# Designing a minibinder against UPF0122 protein H9702_09440

The target was UPF0122 protein H9702_09440, from Erysipelotrichaceae.

Target sequence: MTTRKDPFEINLLLDAYETLLTPKQQEVMRLHYREDFSLSEISEALSISRAGALDHIRRASDSLYDYEQRLHLLSRNAELRTLLPALRVHCDRQGQAIIDQLEDLIS

Starting binder: DLLKRLLDILEEFIRDFSKFLDRFARRYRRYIRRHRGGGRRTRRYFRQFSRYYRQYRRKLLKIYLQLRSQ

Structure prediction before any mutation:
């Protein structure tokens, strides 16, 4: 059992990893989490079964969490956002410029 | 202490990006082969995504080397 699905969390994962999903998965996830379509509405719109729509959502969600487990883009950027200001206080001008580059990269 | 932690995070990031990009390229080739060319929109999105992460990794490596040398 993975963590409870949170629409805010799923949308963050979609922002980071959406293009790694199949085109069908992208379409289903956008309808469900960004347009708030029900499974019945997705089934009707895409001419697939309700069970098929649910399966696409499950597989896409599992893939999104798997990508974050492998890359940690969301968690590492969050950690860097707390770490970099603390480190900047101790840096000279050259170090601050390097930290600025990293802050730009993760923004 | 803080610098050591930052260097550790960057090393893990770069390692994970390298593994991910290799795996992503293989998955993309399987998808294209299975779907006989795929759609133009899907191929464009895949290339843009791959380019973004390669550039991201390159910037991370550059920053890491600068910090490590000091």
């Amino acid at each position: 059992m993975t963590t409870r699905k949170d629409p805010f969390e799923i949308n963050l994962l979609l922002d980071a990893y959406e293009t790694l999903l199949t085109p069908k998965q992208q379409e289903v996830m956008r309808l469900h989490y960004r347009e708030d379509f029900s499974l019945s509405e997705i089934s009707e719109a895409l001419s697939i079964s309700r069970a098929g729509a649910l399966d696409h959502i499950r597989r896409a969600s599992d893939s999104l969490y798997d990508y974050e487990q492998r890359l940690h883009l969301l968690s590492r950027n969050a950690e860097l956002r707390t770490l970099l200001p603390a480190l900047r206080v101790h840096c000279d001008r050259q170090g601050q410029a390097i930290i600025d580059q990293l802050e730009d990269l993760i923004s | 202490d803080l610098l050591k932690r930052l260097l550790d995070i960057l090393e893990e990031f770069i390692r994970d990006f390298s593994k991910f990009l290799d795996r992503f390229a293989r998955r993309y080739r399987r998808y294209i082969r299975r779907h006989r060319g795929g759609g133009r929109r899907t191929r464009r999105y895949f290339r843009q995504f791959s380019r973004y992460y390669r550039q991201y990794r390159r910037k991370l490596l550059k920053i890491y080397l600068q910090l490590r040398s000091q």

All structures and outcomes here are unverified predictions from a structural model, not measurements.

## The ends of the binder's helices

Step 1 made L2I+L6K+F17N+I63M. Binder Leu2 and Leu6 had rested against the target's Leu83 and Leu87, Phe17 against its Leu71 and Leu73, and Ile63 against its Gln101 and Leu102. The predicted verdict was detrimental, and the starting design remained the template. The variant could not be placed reliably, but putting lysine and asparagine against leucines plausibly carried a cost.

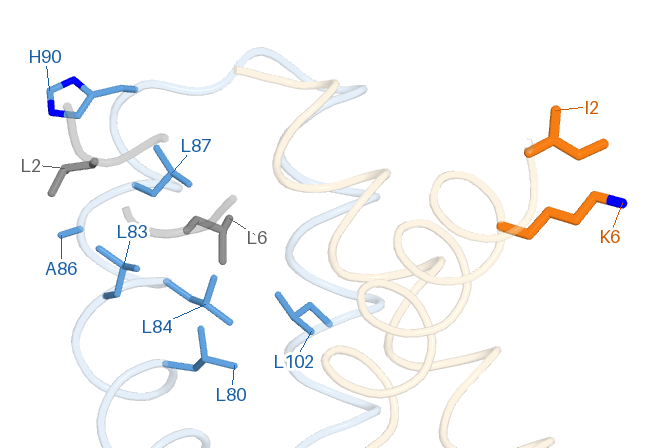
L6K and L2I, overlaid on the earlier pose near target Leu83 and Leu87, with old side chains gray, new ones orange and target residues blue. The close-ups each come from a single predicted structure, whose polar contacts are dashed; only those that persist from model to model count as bonds in the text.

Step 2 tried L2R+R27H. Binder Leu2 had contacted target Leu83, Ala86 and Leu87, while Arg27 had grazed target Tyr67. The pair yielded a looser predicted binder and was dropped. Again the pose was uncertain, though a charge at position 2 would seem ill suited to that nonpolar patch.

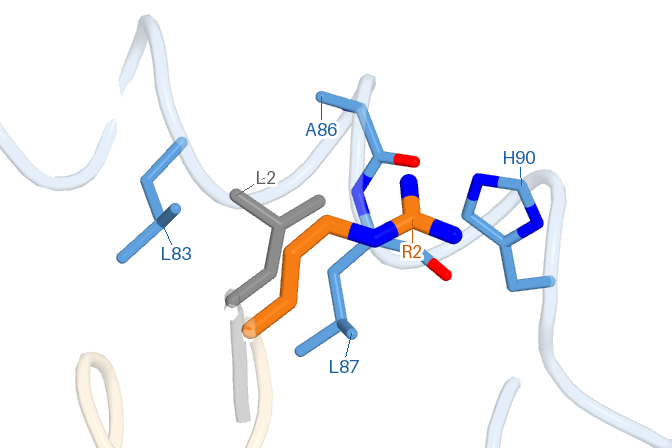
L2R, overlaid on the earlier pose, beside target Leu83, Ala86 and Leu87.

Step 3 made Y31M+Q70L, at two binder positions without lasting target contacts. The modelled interaction gained strength, and this became the template. Met31 stayed clear, while Leu70 brushed the target's Gln94, Gly95 and Ile98. Leucine may have extended the hydrophobic interface, although such light contact is a thin explanation.

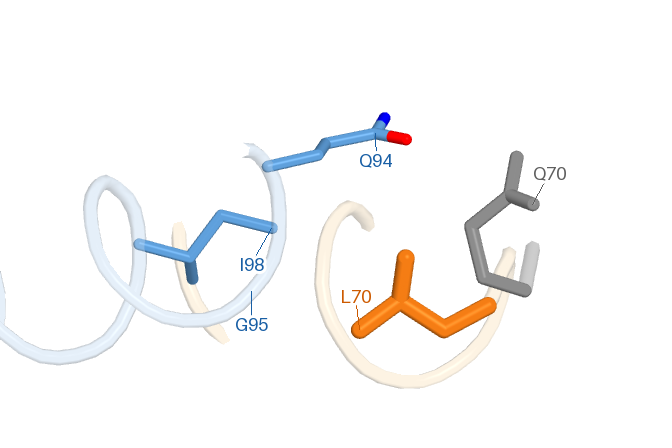
Q70L beside target Gln94, Gly95 and Ile98.

Step 4 combined L2Y+Y45R+Y56F+L60M. Binder Leu2 had occupied the target's Leu83 patch, Tyr45 had lain on its Pro23, and Tyr56 and Leu60 on its Leu105, with Tyr56 also reaching target Leu73. Swapped into the template, these mutations impaired predicted binding and were discarded. Phe56 lost target Leu73 and Met60 added target Leu102, but the contacts revealed no clear culprit.

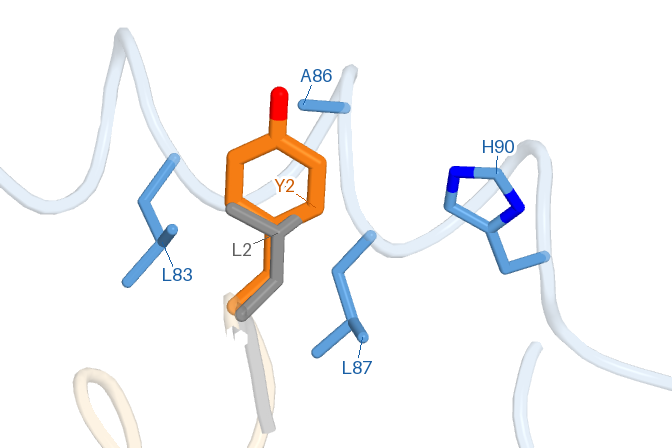
L2Y beside target Leu83, Ala86 and Leu87.

## Around target Arg70 and Arg76

Step 5 made R23Y alone. Binder Arg23 had formed a salt bridge with target Asp66 while pressing against target Arg70, a like charge. With this mutation, predicted binding went up sharply, giving a new template. Tyr23 hydrogen-bonded to Asp66 and packed against Arg70, and binder Phe13 and Phe24 gained packing nearby. Tyrosine probably relieved the repulsion while offering the arginine an aromatic surface.

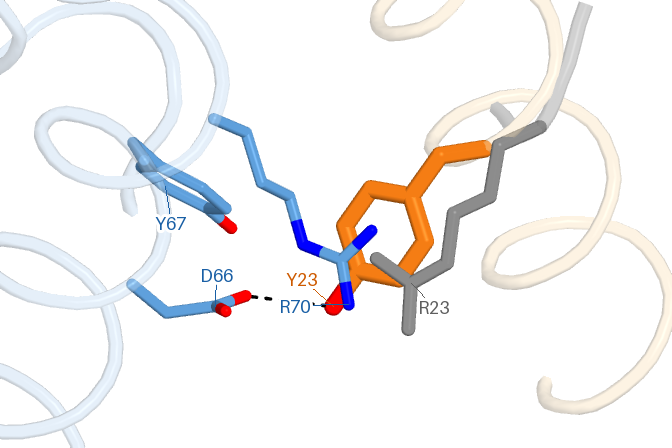
R23Y with target Asp66, Tyr67 and Arg70.

Step 6 introduced F13Q+R27K+F49G+Y56L. Binder Phe13 had contacted target Leu71, Leu73 and Arg76, and Arg27 had hydrogen-bonded to target Ser63 and Tyr67. Phe49 had met target Leu20, and Tyr56 target Leu73 and Leu105. Predicted affinity increased, and all four entered the template. Gln13 hydrogen-bonded to the target's Arg76 and Leu71 backbone, Lys27 kept the Tyr67 bond, Gly49 made little contact, and Leu56 retained Leu105. Glutamine may suit a site offering polar partners, but its contribution was not isolated.

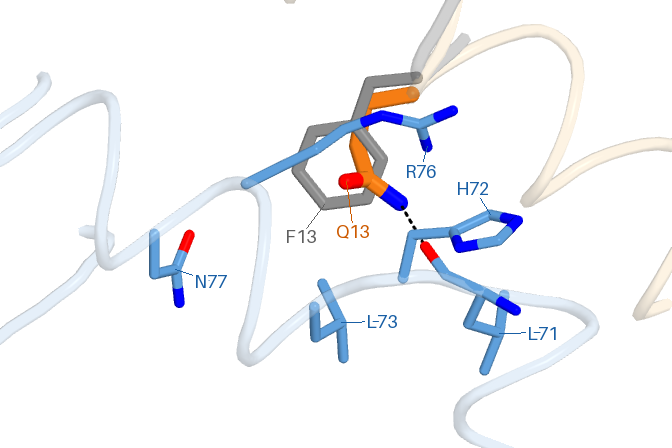
F13Q with target Leu71, Leu73 and Arg76.

Step 7 tested I9L+Y52K. Binder Ile9 had nestled against target Arg76, Glu79 and Leu80, and Tyr52 had skimmed target Thr19. The predicted effect was inconsequential, so the template stood. Leu9 lost Arg76, while Lys52 hydrogen-bonded to the backbone of target Asp15 and Ala16. These changes may have cancelled out, or each mattered little.

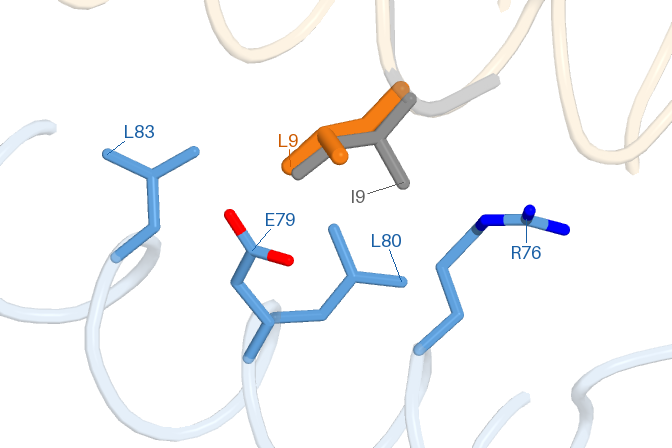
I9L beside target Arg76, Glu79 and Leu80.

## The target's hydrophobic patches

Step 8 made F24W+L67Y. Binder Phe24 had leaned on target Leu20, and Leu67 on target Ile98. The result was a predicted binder equivalent to the template, and it was not kept. Trp24 added target Tyr67 and binder Tyr67 added target Ile99. However, binder Tyr23 lost its hydrogen bond, and Leu3 and Leu6 lost some packing, perhaps offsetting the larger rings.

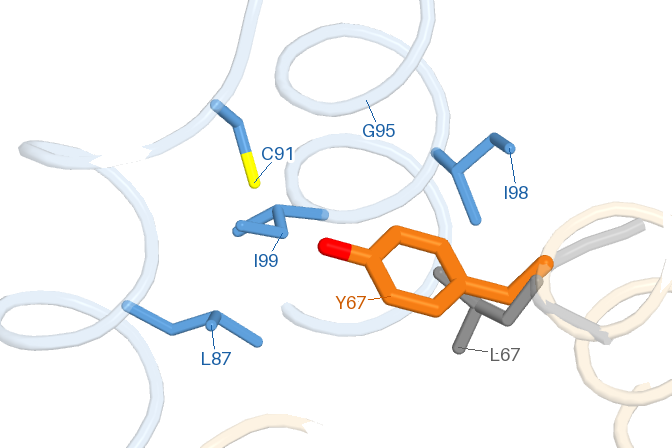
L67Y near target Ile98 and Ile99.

Step 9 brought L2V+Y45V+G49M+L70M. Binder Leu2 had covered the target's Leu83 patch, Tyr45 its Pro23, and Leu70 by now its Gln94 and Ile98; Gly49 had only brushed its Thr19 and Leu20. The modelled interaction kept its strength, leaving the template unchanged. Val2 held the same partners and Val45 disengaged, while Met49 packed against target Thr19 and Leu20 and Met70 against target Gly95. These positions seemed to tolerate different nonpolar shapes.

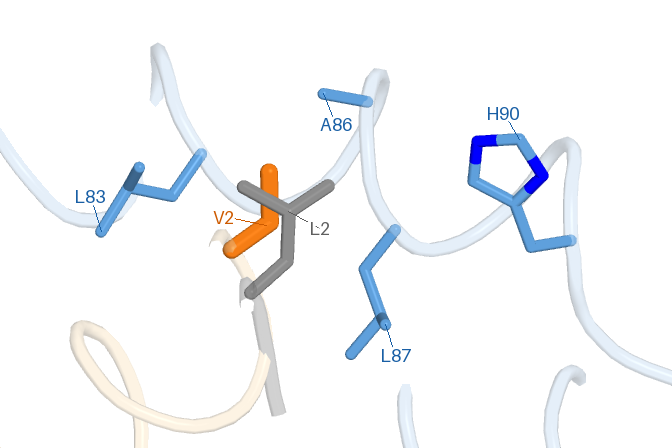
L2V beside target Leu83, Ala86 and Leu87.

Step 10 made E12Q+Y28F+L56M+I63S. Binder Glu12 had paired with target Arg76, Leu56 had touched target Leu105, and Ile63 target Gln101 and Leu102; Tyr28 had no stable partner. The mutations did not alter predicted binding and were set aside. Gln12 lost the salt bridge, Phe28 stayed clear, Met56 only grazed Leu105, and Ser63 kept just Leu102. The lost contacts were apparently dispensable.

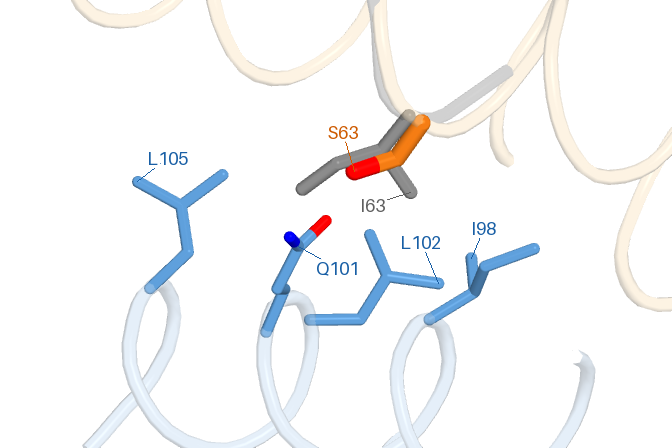
I63S beside target Gln101 and Leu102.

Step 11 tried F20S+F46I+Y53R+L60M. Binder Phe20 had spanned target Leu20, Tyr67, Arg70 and Leu71. Tyr53 had hydrogen-bonded to the target's Ala16 backbone and contacted its Leu20 and Leu71, Leu60 had met its Leu105, and Phe46 had no regular partner. Predicted binding stayed put, as did the template. Ser20 merely brushed Leu71, Arg53 kept only Leu20, and the other two changed little. Binder Tyr23 lost its hydrogen bond but gained packing on target Tyr67. The contacts did not explain why losing two well-packed rings was tolerated.

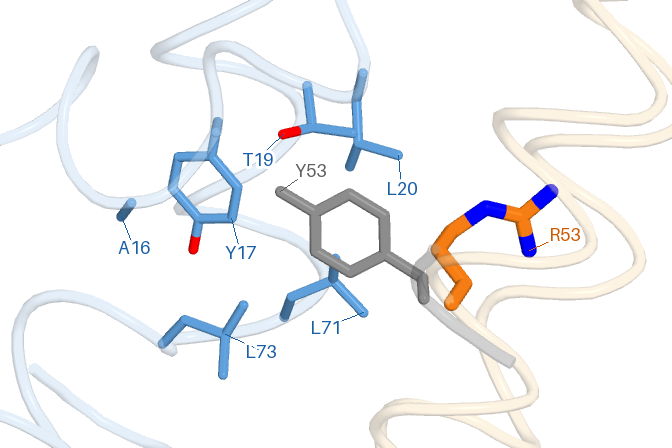
Y53R near target Ala16, Leu20 and Leu71.

Step 12 made L2M+L67F, where the binder's leucines had contacted the target's Leu83 patch and Ile98, respectively. Predicted affinity was maintained, and neither mutation was carried forward. Met2 also reached target His90 and Phe67 target Ile99, but binder Leu3 and Leu6 lost packing. As in step 8, extra bulk seemed only to redistribute contacts.

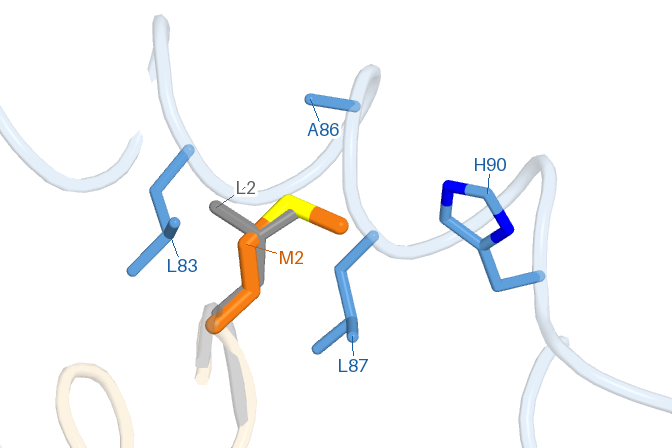
L2M with target Leu83, Leu87 and His90.

## Along the binder's first helix and beyond

Step 13 paired I9P+F20H. Binder Ile9 had sat against target Arg76, Glu79 and Leu80, and Phe20 across target Leu20, Tyr67, Arg70 and Leu71. The predicted verdict was strongly detrimental, and the template stayed. Pro9 kept its partners and His20 retained Arg70 and Leu71, but binder Leu2 and Leu6 left target Leu83, and Arg5 lost its salt bridge to target Glu79. Proline lacks the backbone NH that a helix needs and probably distorted this one. Since serine had been tolerated at position 20, proline was the likelier cause.

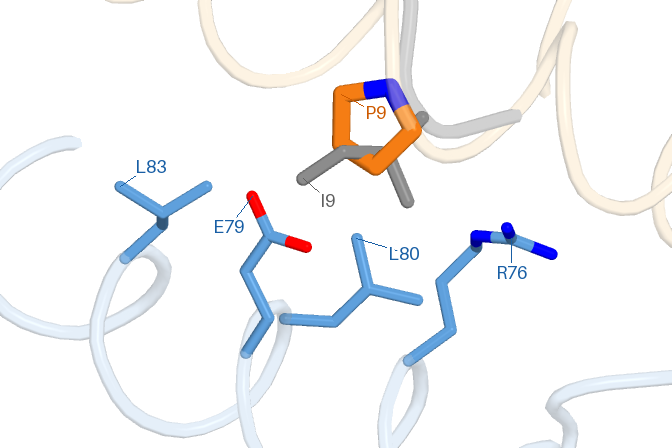
I9P beside target Arg76, Glu79, Leu80 and Leu83.

Step 14 made F17I+Y45A. Binder Phe17 had contacted target Leu71 and Leu73, and Tyr45, on the second helix, target Pro23. The pair yielded a tighter predicted binder, which became the template. Ile17 kept only Leu71, and Ala45 still met Pro23. No new contact accounted for the gain; smaller side chains may have seated better, or alanine may have favored the helix.

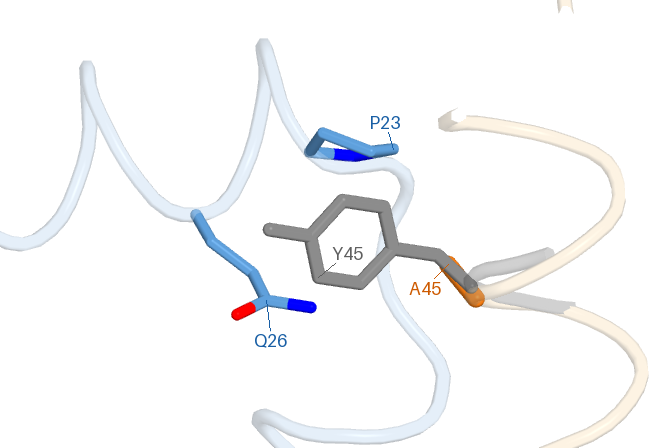
Y45A near target Pro23 and Gln26.

Step 15 tested D16E+L70K. Binder Asp16 had formed a salt bridge with target Arg76, and Leu70 had rested on target Gln94 and Ile98. The modelled interaction lost strength, so both were rejected. Glu16 kept the bridge and added a hydrogen bond to target His72, while Lys70 traded its packing for a salt bridge with target Asp92. An exposed ion pair may have been poor compensation for hydrophobic contact, consistent with steps 3 and 9, though Glu16 could also have contributed.

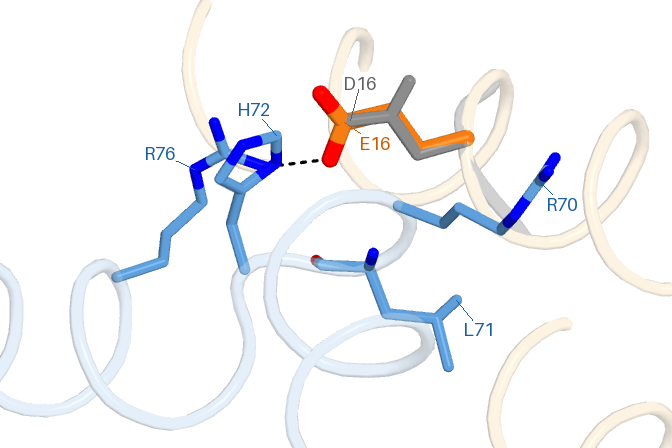
D16E with target His72 and Arg76.

Step 16 made I9F alone, at the binder position facing target Arg76, Glu79 and Leu80. The mutation impaired predicted binding and was not adopted. Phe9 touched the same three residues, so the contacts gave no reason. Given leucine's tolerance in step 7, the rigid ring may have been too bulky.

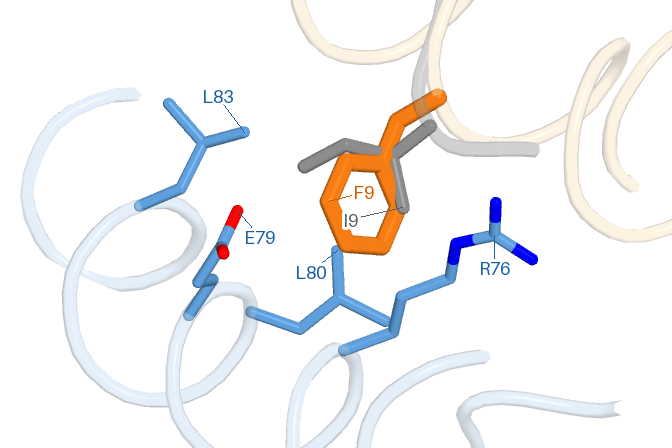
I9F beside target Arg76, Glu79 and Leu80.

Step 17 tried E12Q+G38A. Binder Glu12 had paired with target Arg76, while Gly38, in the loop, had no persistent contact. Predicted binding held level, and the template was retained. Gln12 only grazed Arg76, and Ala38 stayed clear. As in step 10, this salt bridge seemed expendable, perhaps because binder Gln13 and Asp16 also engaged that arginine.

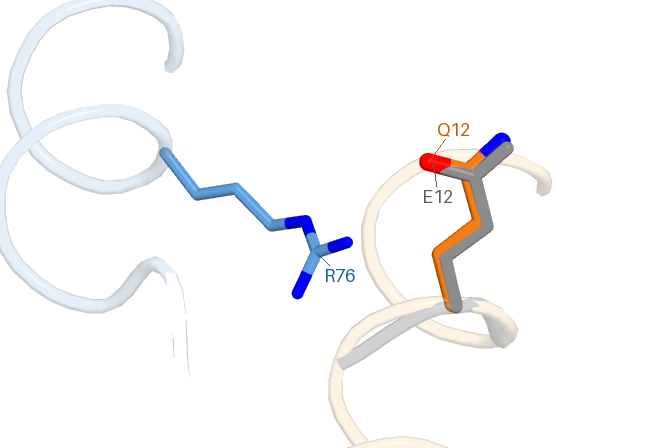
E12Q beside target Arg76.

Step 18 made Y23F+F24K. Binder Tyr23 had hydrogen-bonded to target Asp66 and packed against target Arg70, and Phe24 had covered target Leu20. Predicted affinity decreased, and the pair was discarded. Phe23 kept only Arg70, Lys24 disengaged, and binder Lys27 lost its bond to target Tyr67. The Asp66 bond had vanished without net cost in steps 8 and 11, so losing hydrophobic contact at position 24 may have mattered more.

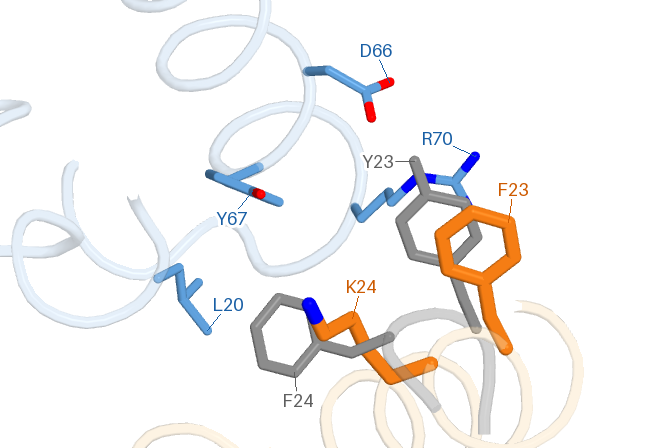
Y23F+F24K with target Leu20, Asp66 and Arg70.

## What the target wants from a binder

The best design came from step 14 and was predicted to bind far better than the start. It carried F13Q+F17I+R23Y+R27K+Y31M+Y45A+F49G+Y56L+Q70L.

Final binder: DLLKRLLDILEEQIRDISKFLDYFARKYRRMIRRHRGGGRRTRRAFRQGSRYYRQLRRKLLKIYLQLRSL

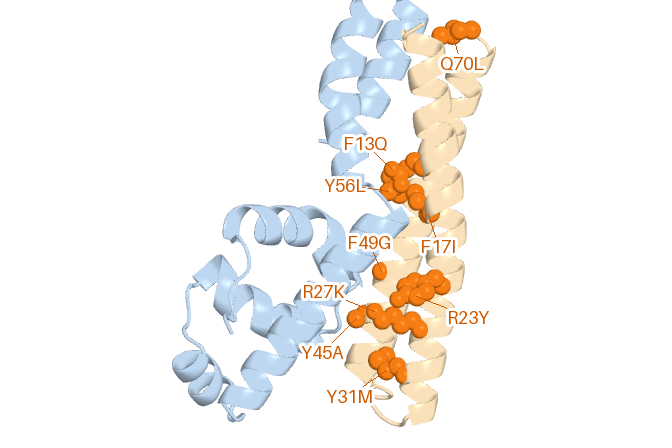
The final complex, with the target pale blue, the binder pale orange and side chains that differ from the start as orange spheres.

The predictions favored nonpolar side chains along the target's leucine-rich surface. Binder positions 2, 6 and 10 covered the region from target Leu83 to Leu102, with a mid-sized aliphatic residue at 9 against target Leu80. Ile17 and an aromatic at 24 met target Leu71 and Leu20, while leucines at 56, 60, 67 and 70 lined the stretch from target Ile98 to Leu105.

The clearest preference was for tyrosine over arginine at binder position 23, facing target Asp66 and Arg70. Gln13 and Asp16 supplied polar partners for target Arg76, whereas the charge at 12 was optional. Small residues sufficed at 45 and 49.

The predictions argued against phenylalanine at 9 and, from combined mutations only, against proline there and positive charges at 2, 6, 24 and 70. Adding contacts did not by itself improve predicted binding.